Engineer: The target is a 4Fe-4S binding protein from Gammaproteobacteria.

Target sequence: MNQFLIANAQRCIGCRTCEVACAVAHQQAQDVAALSTNHFAPRIRVVKSGDISTAMACRQCEDAPCASVCPQGAIQRDNDVWWVDQRRCIGCKSCMVACPYGAMTVMVMNQQAQALKCDLCAHRAEGPACVAACPTQALRVMVPAELEALCAQKRQRLALA

Starting nanobody: EVQLVESGGGLVQAGGSLRLSCAASGSISNPYAMRWYRQAPGKQRELVASIYLDGSIKYVDSVKGRFTISRDNAENTLYLQMNSLKPEDTAVYYCWDLTDPYYYIRYWGQGTQVTVSS

Analyst: Every structure and binding outcome here is a computed prediction, not a measurement.

Engineer: Numbering sequentially along each chain, how does the W96V+Y102S variant bind compared with the starting template?

Analyst: It is predicted to bind far more weakly. In the binder's CDR3, Trp96 grazes the target's Asp78, and Tyr102 lies against His26 and Met109. With both rings gone, no reliable pose emerges. Either loss could be responsible.

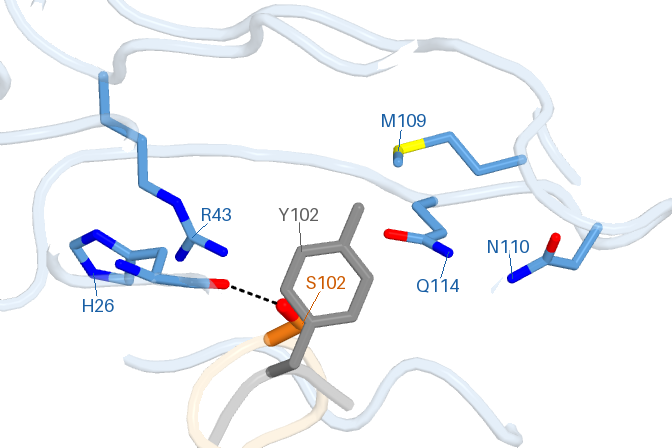
Y102S near target His26 and Met109, with the old side chain gray, the new one orange and target residues blue. Each close-up shows one of several predicted models, with close polar atoms joined by dashes; the discussion ignores those that don't recur across predictions.

Engineer: Can the I28T variant out-bind the template?

Analyst: No, it falls short in the prediction, and its placement is uncertain. Ile28, in CDR1, has no lasting contact with the target, so the contacts don't explain the drop.

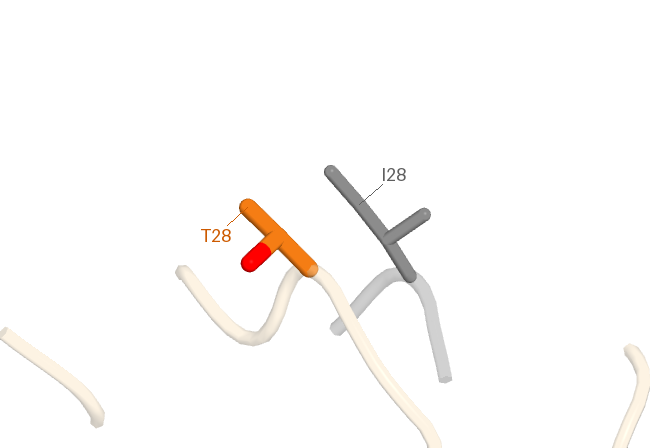
I28T, with no target residue near enough to draw.

Engineer: Is M34Q+Y104N likely to harm binding?

Analyst: No, it is predicted to be strongly beneficial and becomes the template. CDR1 position 34 stays off the target. In CDR3, Asn104 rests on the target's Trp83 and Val84 as tyrosine did, and adds a hydrogen bond to Val84's backbone. The binder's Arg106 also gains contact with Trp83. A smaller residue may fit this strand better, though M34Q could contribute indirectly.

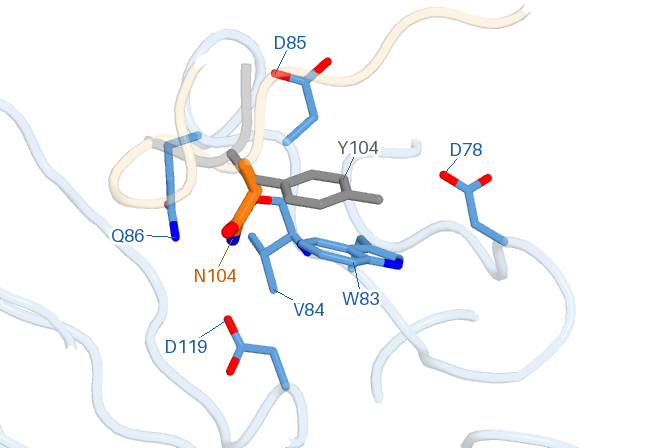
Y104N beside target Trp83 and Val84.

Engineer: Does I28T make this new template stickier?

Analyst: No, it is predicted to be about equally sticky, so we keep isoleucine. Neither residue engages the target. The earlier penalty apparently depends on the surrounding design.

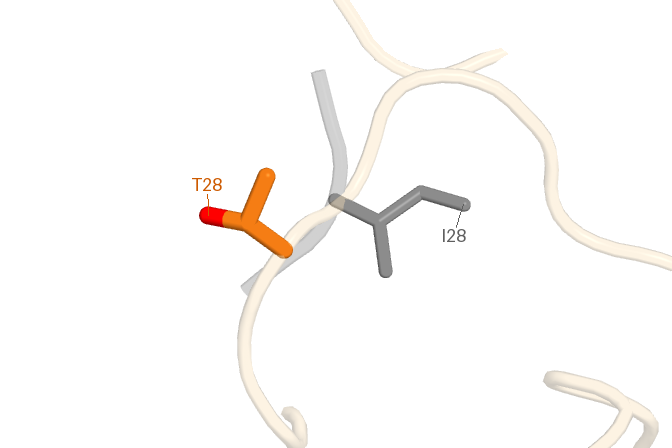
I28T, with the old binder laid onto the new pose and no target residue within drawing range.

Engineer: Rate I28T+Y102R: helps, hurts or neutral?

Analyst: It hurts predicted binding. The binder's Tyr102 now spans the target's His26, Gln27 and Gln28. Arginine hydrogen-bonds to Gln28 but touches only that one of the three. Since I28T alone is neutral on this template, Y102R is the likely cause. A broad ring seems to serve this patch better than a flexible, charged chain.

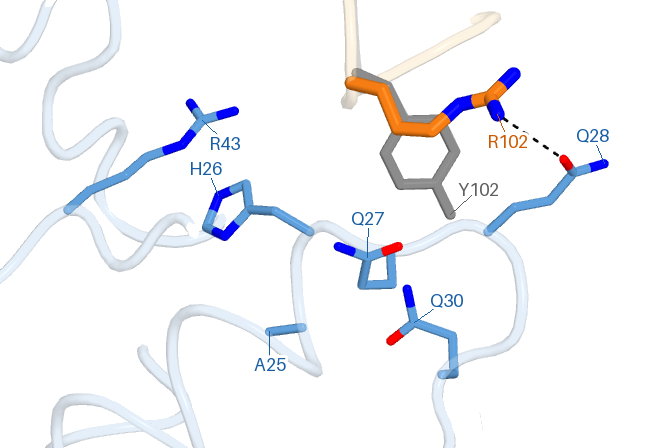
Y102R near target His26, Gln27 and Gln28.

Engineer: How does the T99I variant compare?

Analyst: It is expected to bind about as the template does, and is not kept. Although position 99 lies in CDR3, neither threonine nor isoleucine holds a contact with the target.

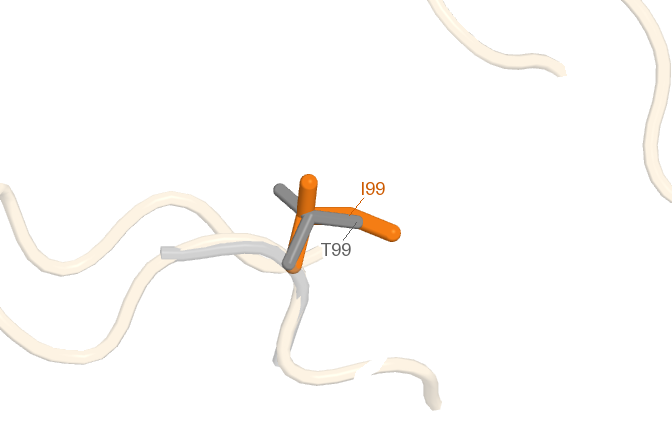
T99I, with no target residue close enough to show.

Engineer: Can L98R+N104P out-bind the template?

Analyst: No, it is predicted to fall far short, with no dependable pose. CDR3's Leu98 sits against the target's Trp83 and His123, where a charged arginine may be hard to accommodate. Proline removes Asn104's hydrogen-bonding amide and restricts the loop's backbone. Either mutation could disrupt the fit.

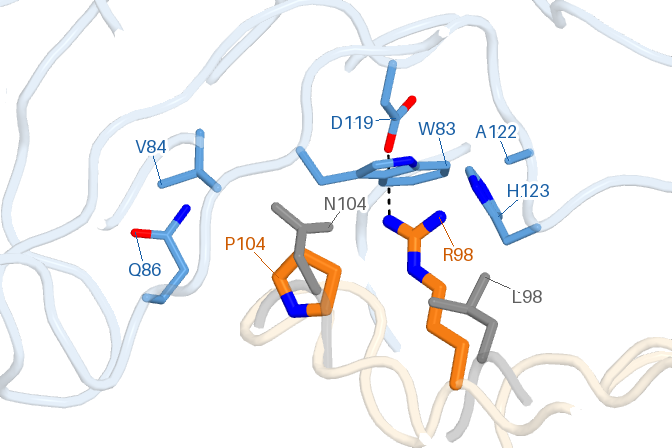
N104P and L98R near target Trp83, Val84 and His123.

Engineer: Is K58I+N104Q likely to be harmful?

Analyst: No, likely beneficial by the prediction, and it becomes the template. In CDR2, Ile58 still touches the target's Ala125 but lacks lysine's hydrogen bond to its backbone. Gln104 keeps the Trp83 contact and the Val84 backbone bond, gives up packing against Val84, and reaches Asp119 with another hydrogen bond. That reach may help, but the two effects aren't separated.

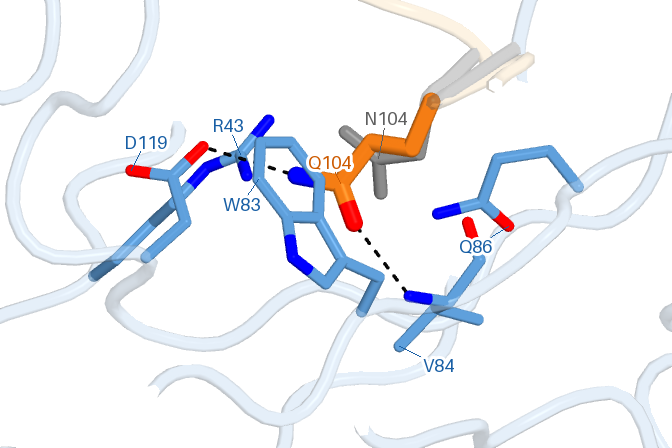
N104Q among target Trp83, Val84 and Asp119.

Engineer: Does Q104G make the binder stickier?

Analyst: Yes, it is predicted to be stickier, and glycine is carried forward. Both of glutamine's hydrogen bonds disappear, and Gly104 only brushes the target's Trp83, Val84 and Asp85. Meanwhile, the binder's Tyr37 gains a hydrogen bond to Asn79, and Leu98 gains contact with Ala122. Glycine's flexibility may let neighboring residues settle better, outweighing the lost bonds.

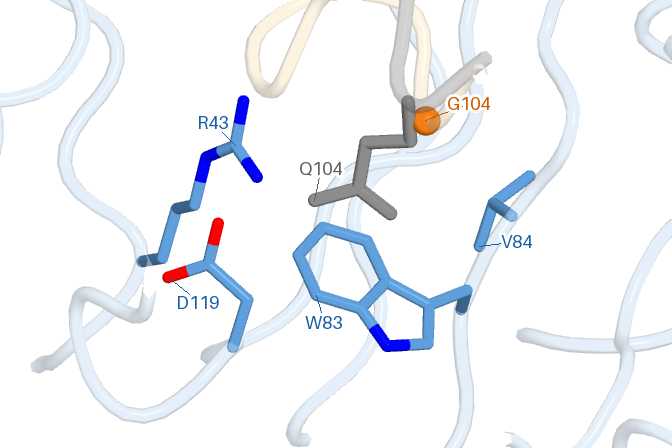
Q104G near target Trp83, Val84 and Asp119.

Engineer: How would you rate R35I+L98F?

Analyst: It hurts predicted binding badly, leaving no trustworthy pose. CDR1's Arg35 donates a hydrogen bond to the target's Ala122 backbone, which an isoleucine side chain cannot do. Phenylalanine may also crowd the space Leu98 fills among Trp83, Ala122 and His123. Neither mutation can be blamed alone.

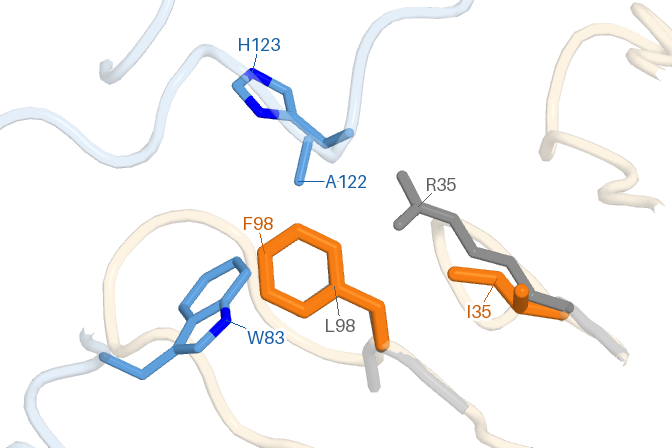
L98F and R35I, laid onto the earlier design's pose, near target Trp83, Ala122 and His123.

Engineer: How does the L53K+I58K variant bind?

Analyst: It is modeled to bind more tightly and becomes the template. Restoring Lys58 recovers the hydrogen bond to the target's Ala125 backbone, while CDR2 position 53 remains out of contact. In the binder's framework, Arg45 now meets Asn79 and forms a backbone hydrogen bond with it, as Tyr37 loses its bond and Trp108 its packing there. Lys58 is a plausible contributor, but L53K may matter too.

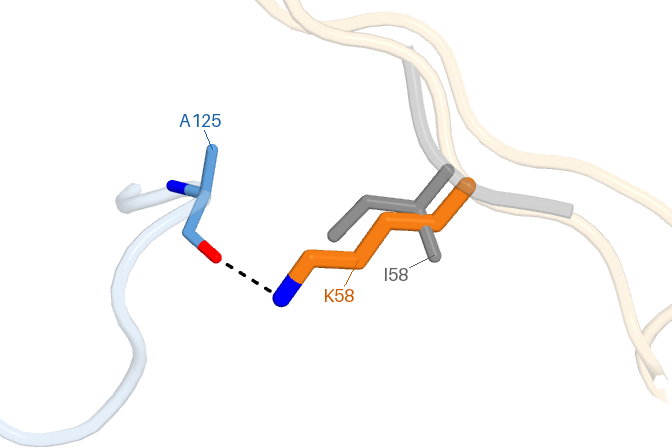
I58K beside target Ala125.

Engineer: Can Y52S out-bind that template?

Analyst: No, its predicted binding is far weaker. CDR2's Tyr52 covers the target's His123, Arg124 and Ala125, whereas serine scarcely reaches the latter two. The binder also loses Tyr32's contact with His123 and Arg45's hold on Asn79. This single mutation suggests that the large ring anchors the binder on that loop.

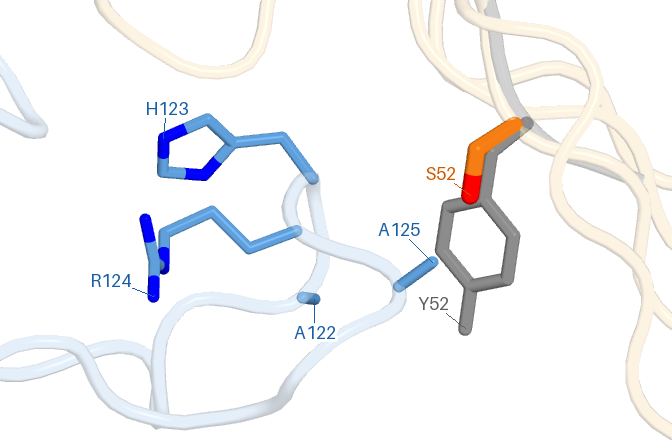
Y52S near target His123, Arg124 and Ala125.

Engineer: Is Y102T+Y103I likely to be harmful?

Analyst: Yes, it is predicted to be harmful. In CDR3, Thr102 retains the target's His26 and gains a backbone hydrogen bond to Arg43, but loses Gln27 and Gln28. Ile103 keeps the backbone pairing with Gln86 but loses Gln112. Contacts with Asn79 also shift from the binder's Arg45 to Tyr37 and Trp108. The smaller side chains probably cover too little surface, though their shares are unclear.

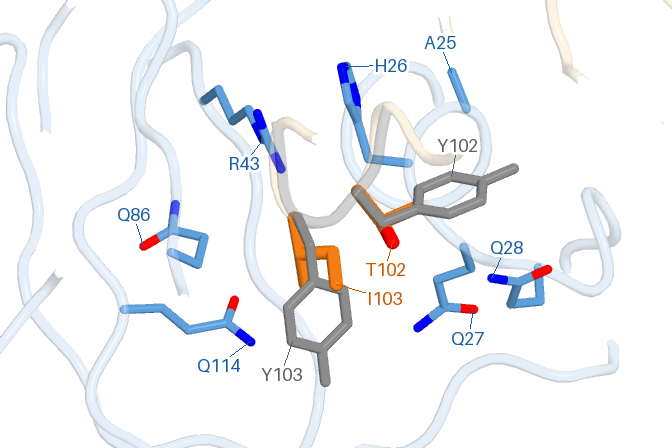
Y102T and Y103I near target His26, Gln27, Gln28, Arg43 and Gln86.

Engineer: Does S56T+L98Y make it stickier?

Analyst: No, far less sticky in the prediction. CDR2's Thr56 sits more fully against the target's Ala125 than serine does, and Tyr98 keeps leucine's partners while adding a hydrogen bond to Asp119. However, the binder's Tyr102 moves from His26 toward Met109, Asn110 and Gln114, and Arg45 leaves Asn79. The bulkier residue at 98 may displace the loop, although S56T could share the blame.

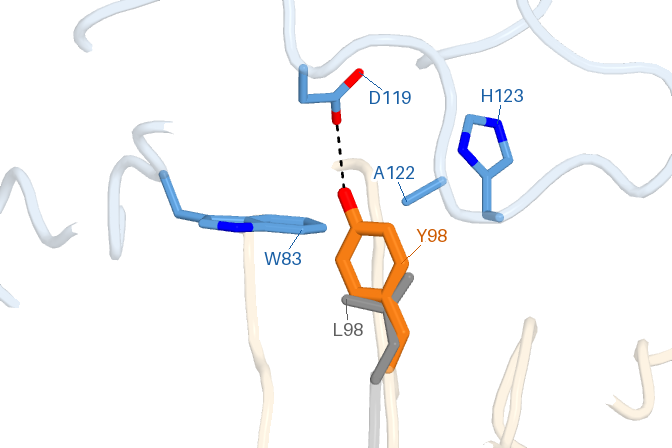
L98Y among target Trp83, Asp119, Ala122 and His123.

Engineer: Does R35K+Y103W help, hurt or make no difference?

Analyst: It hurts computed binding. Lys35 keeps the positive charge but loses arginine's bond to the target's Ala122 backbone, perhaps through its shorter reach. Trp103 preserves the Gln86 and Gln112 contacts and adds Arg87, while Asn79 again trades the binder's Arg45 for Tyr37 and Trp108. The lost Ala122 bond is a reasonable suspect, but tryptophan isn't tested alone.

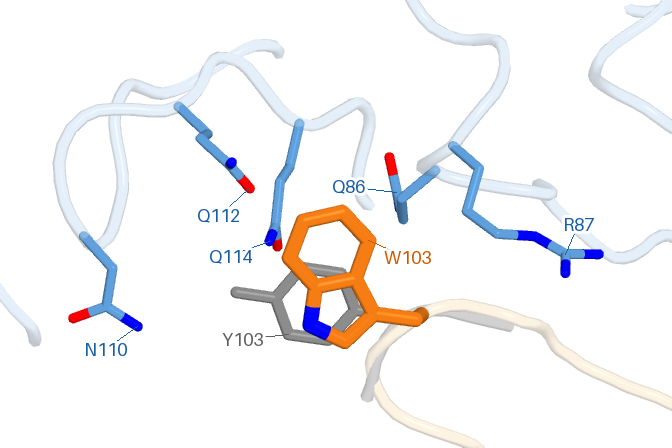
Y103W near target Gln86, Arg87 and Gln112.

Engineer: Which design comes out best overall?

Analyst: The one carrying M34Q+L53K+Y104G relative to the start, with Lys58 restored. It is predicted to bind far better than the starting nanobody, with a confidently modeled interface.

Final sequence: EVQLVESGGGLVQAGGSLRLSCAASGSISNPYAQRWYRQAPGKQRELVASIYKDGSIKYVDSVKGRFTISRDNAENTLYLQMNSLKPEDTAVYYCWDLTDPYYGIRYWGQGTQVTVSS

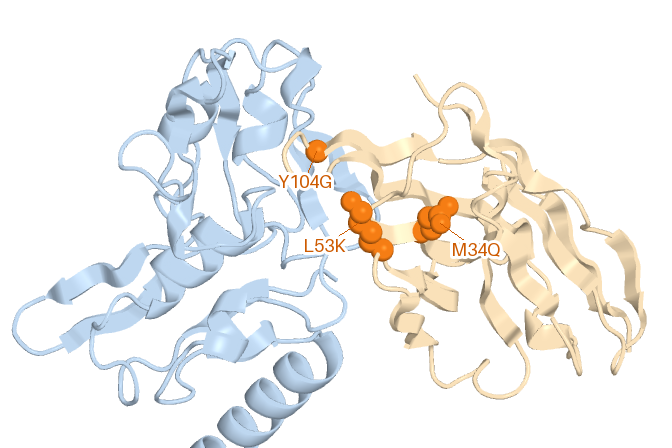
The final complex, with the target pale blue, the binder pale orange and side chains that differ from the start as orange spheres.

Engineer: What does this target want from a binder?

Analyst: Along the target loop from Ala122 to Ala125, the predictions favor a broad ring at binder position 52, with Arg35 and probably Lys58 bonding to the backbone. They favor leucine at 98 against Trp83 and His123, tyrosine at 102 over His26 to Gln28, tyrosine at 103 beside Gln86, and flexible glycine at 104.

The modeled interface also uses the binder's Trp96, Arg106 and Trp108 around the target's Asp78, including a salt bridge from Arg106, and Tyr37 and Arg45 at Asn79. None of these is tested alone.

The predictions argue against shrinking Tyr52. Less decisively, because the mutations come in pairs, they disfavor replacing Arg35 or Tyr102, putting bulk or charge at 98, and proline at 104. An extra hydrogen bond is no guarantee of improvement here, and the fit of the whole loop appears to matter more.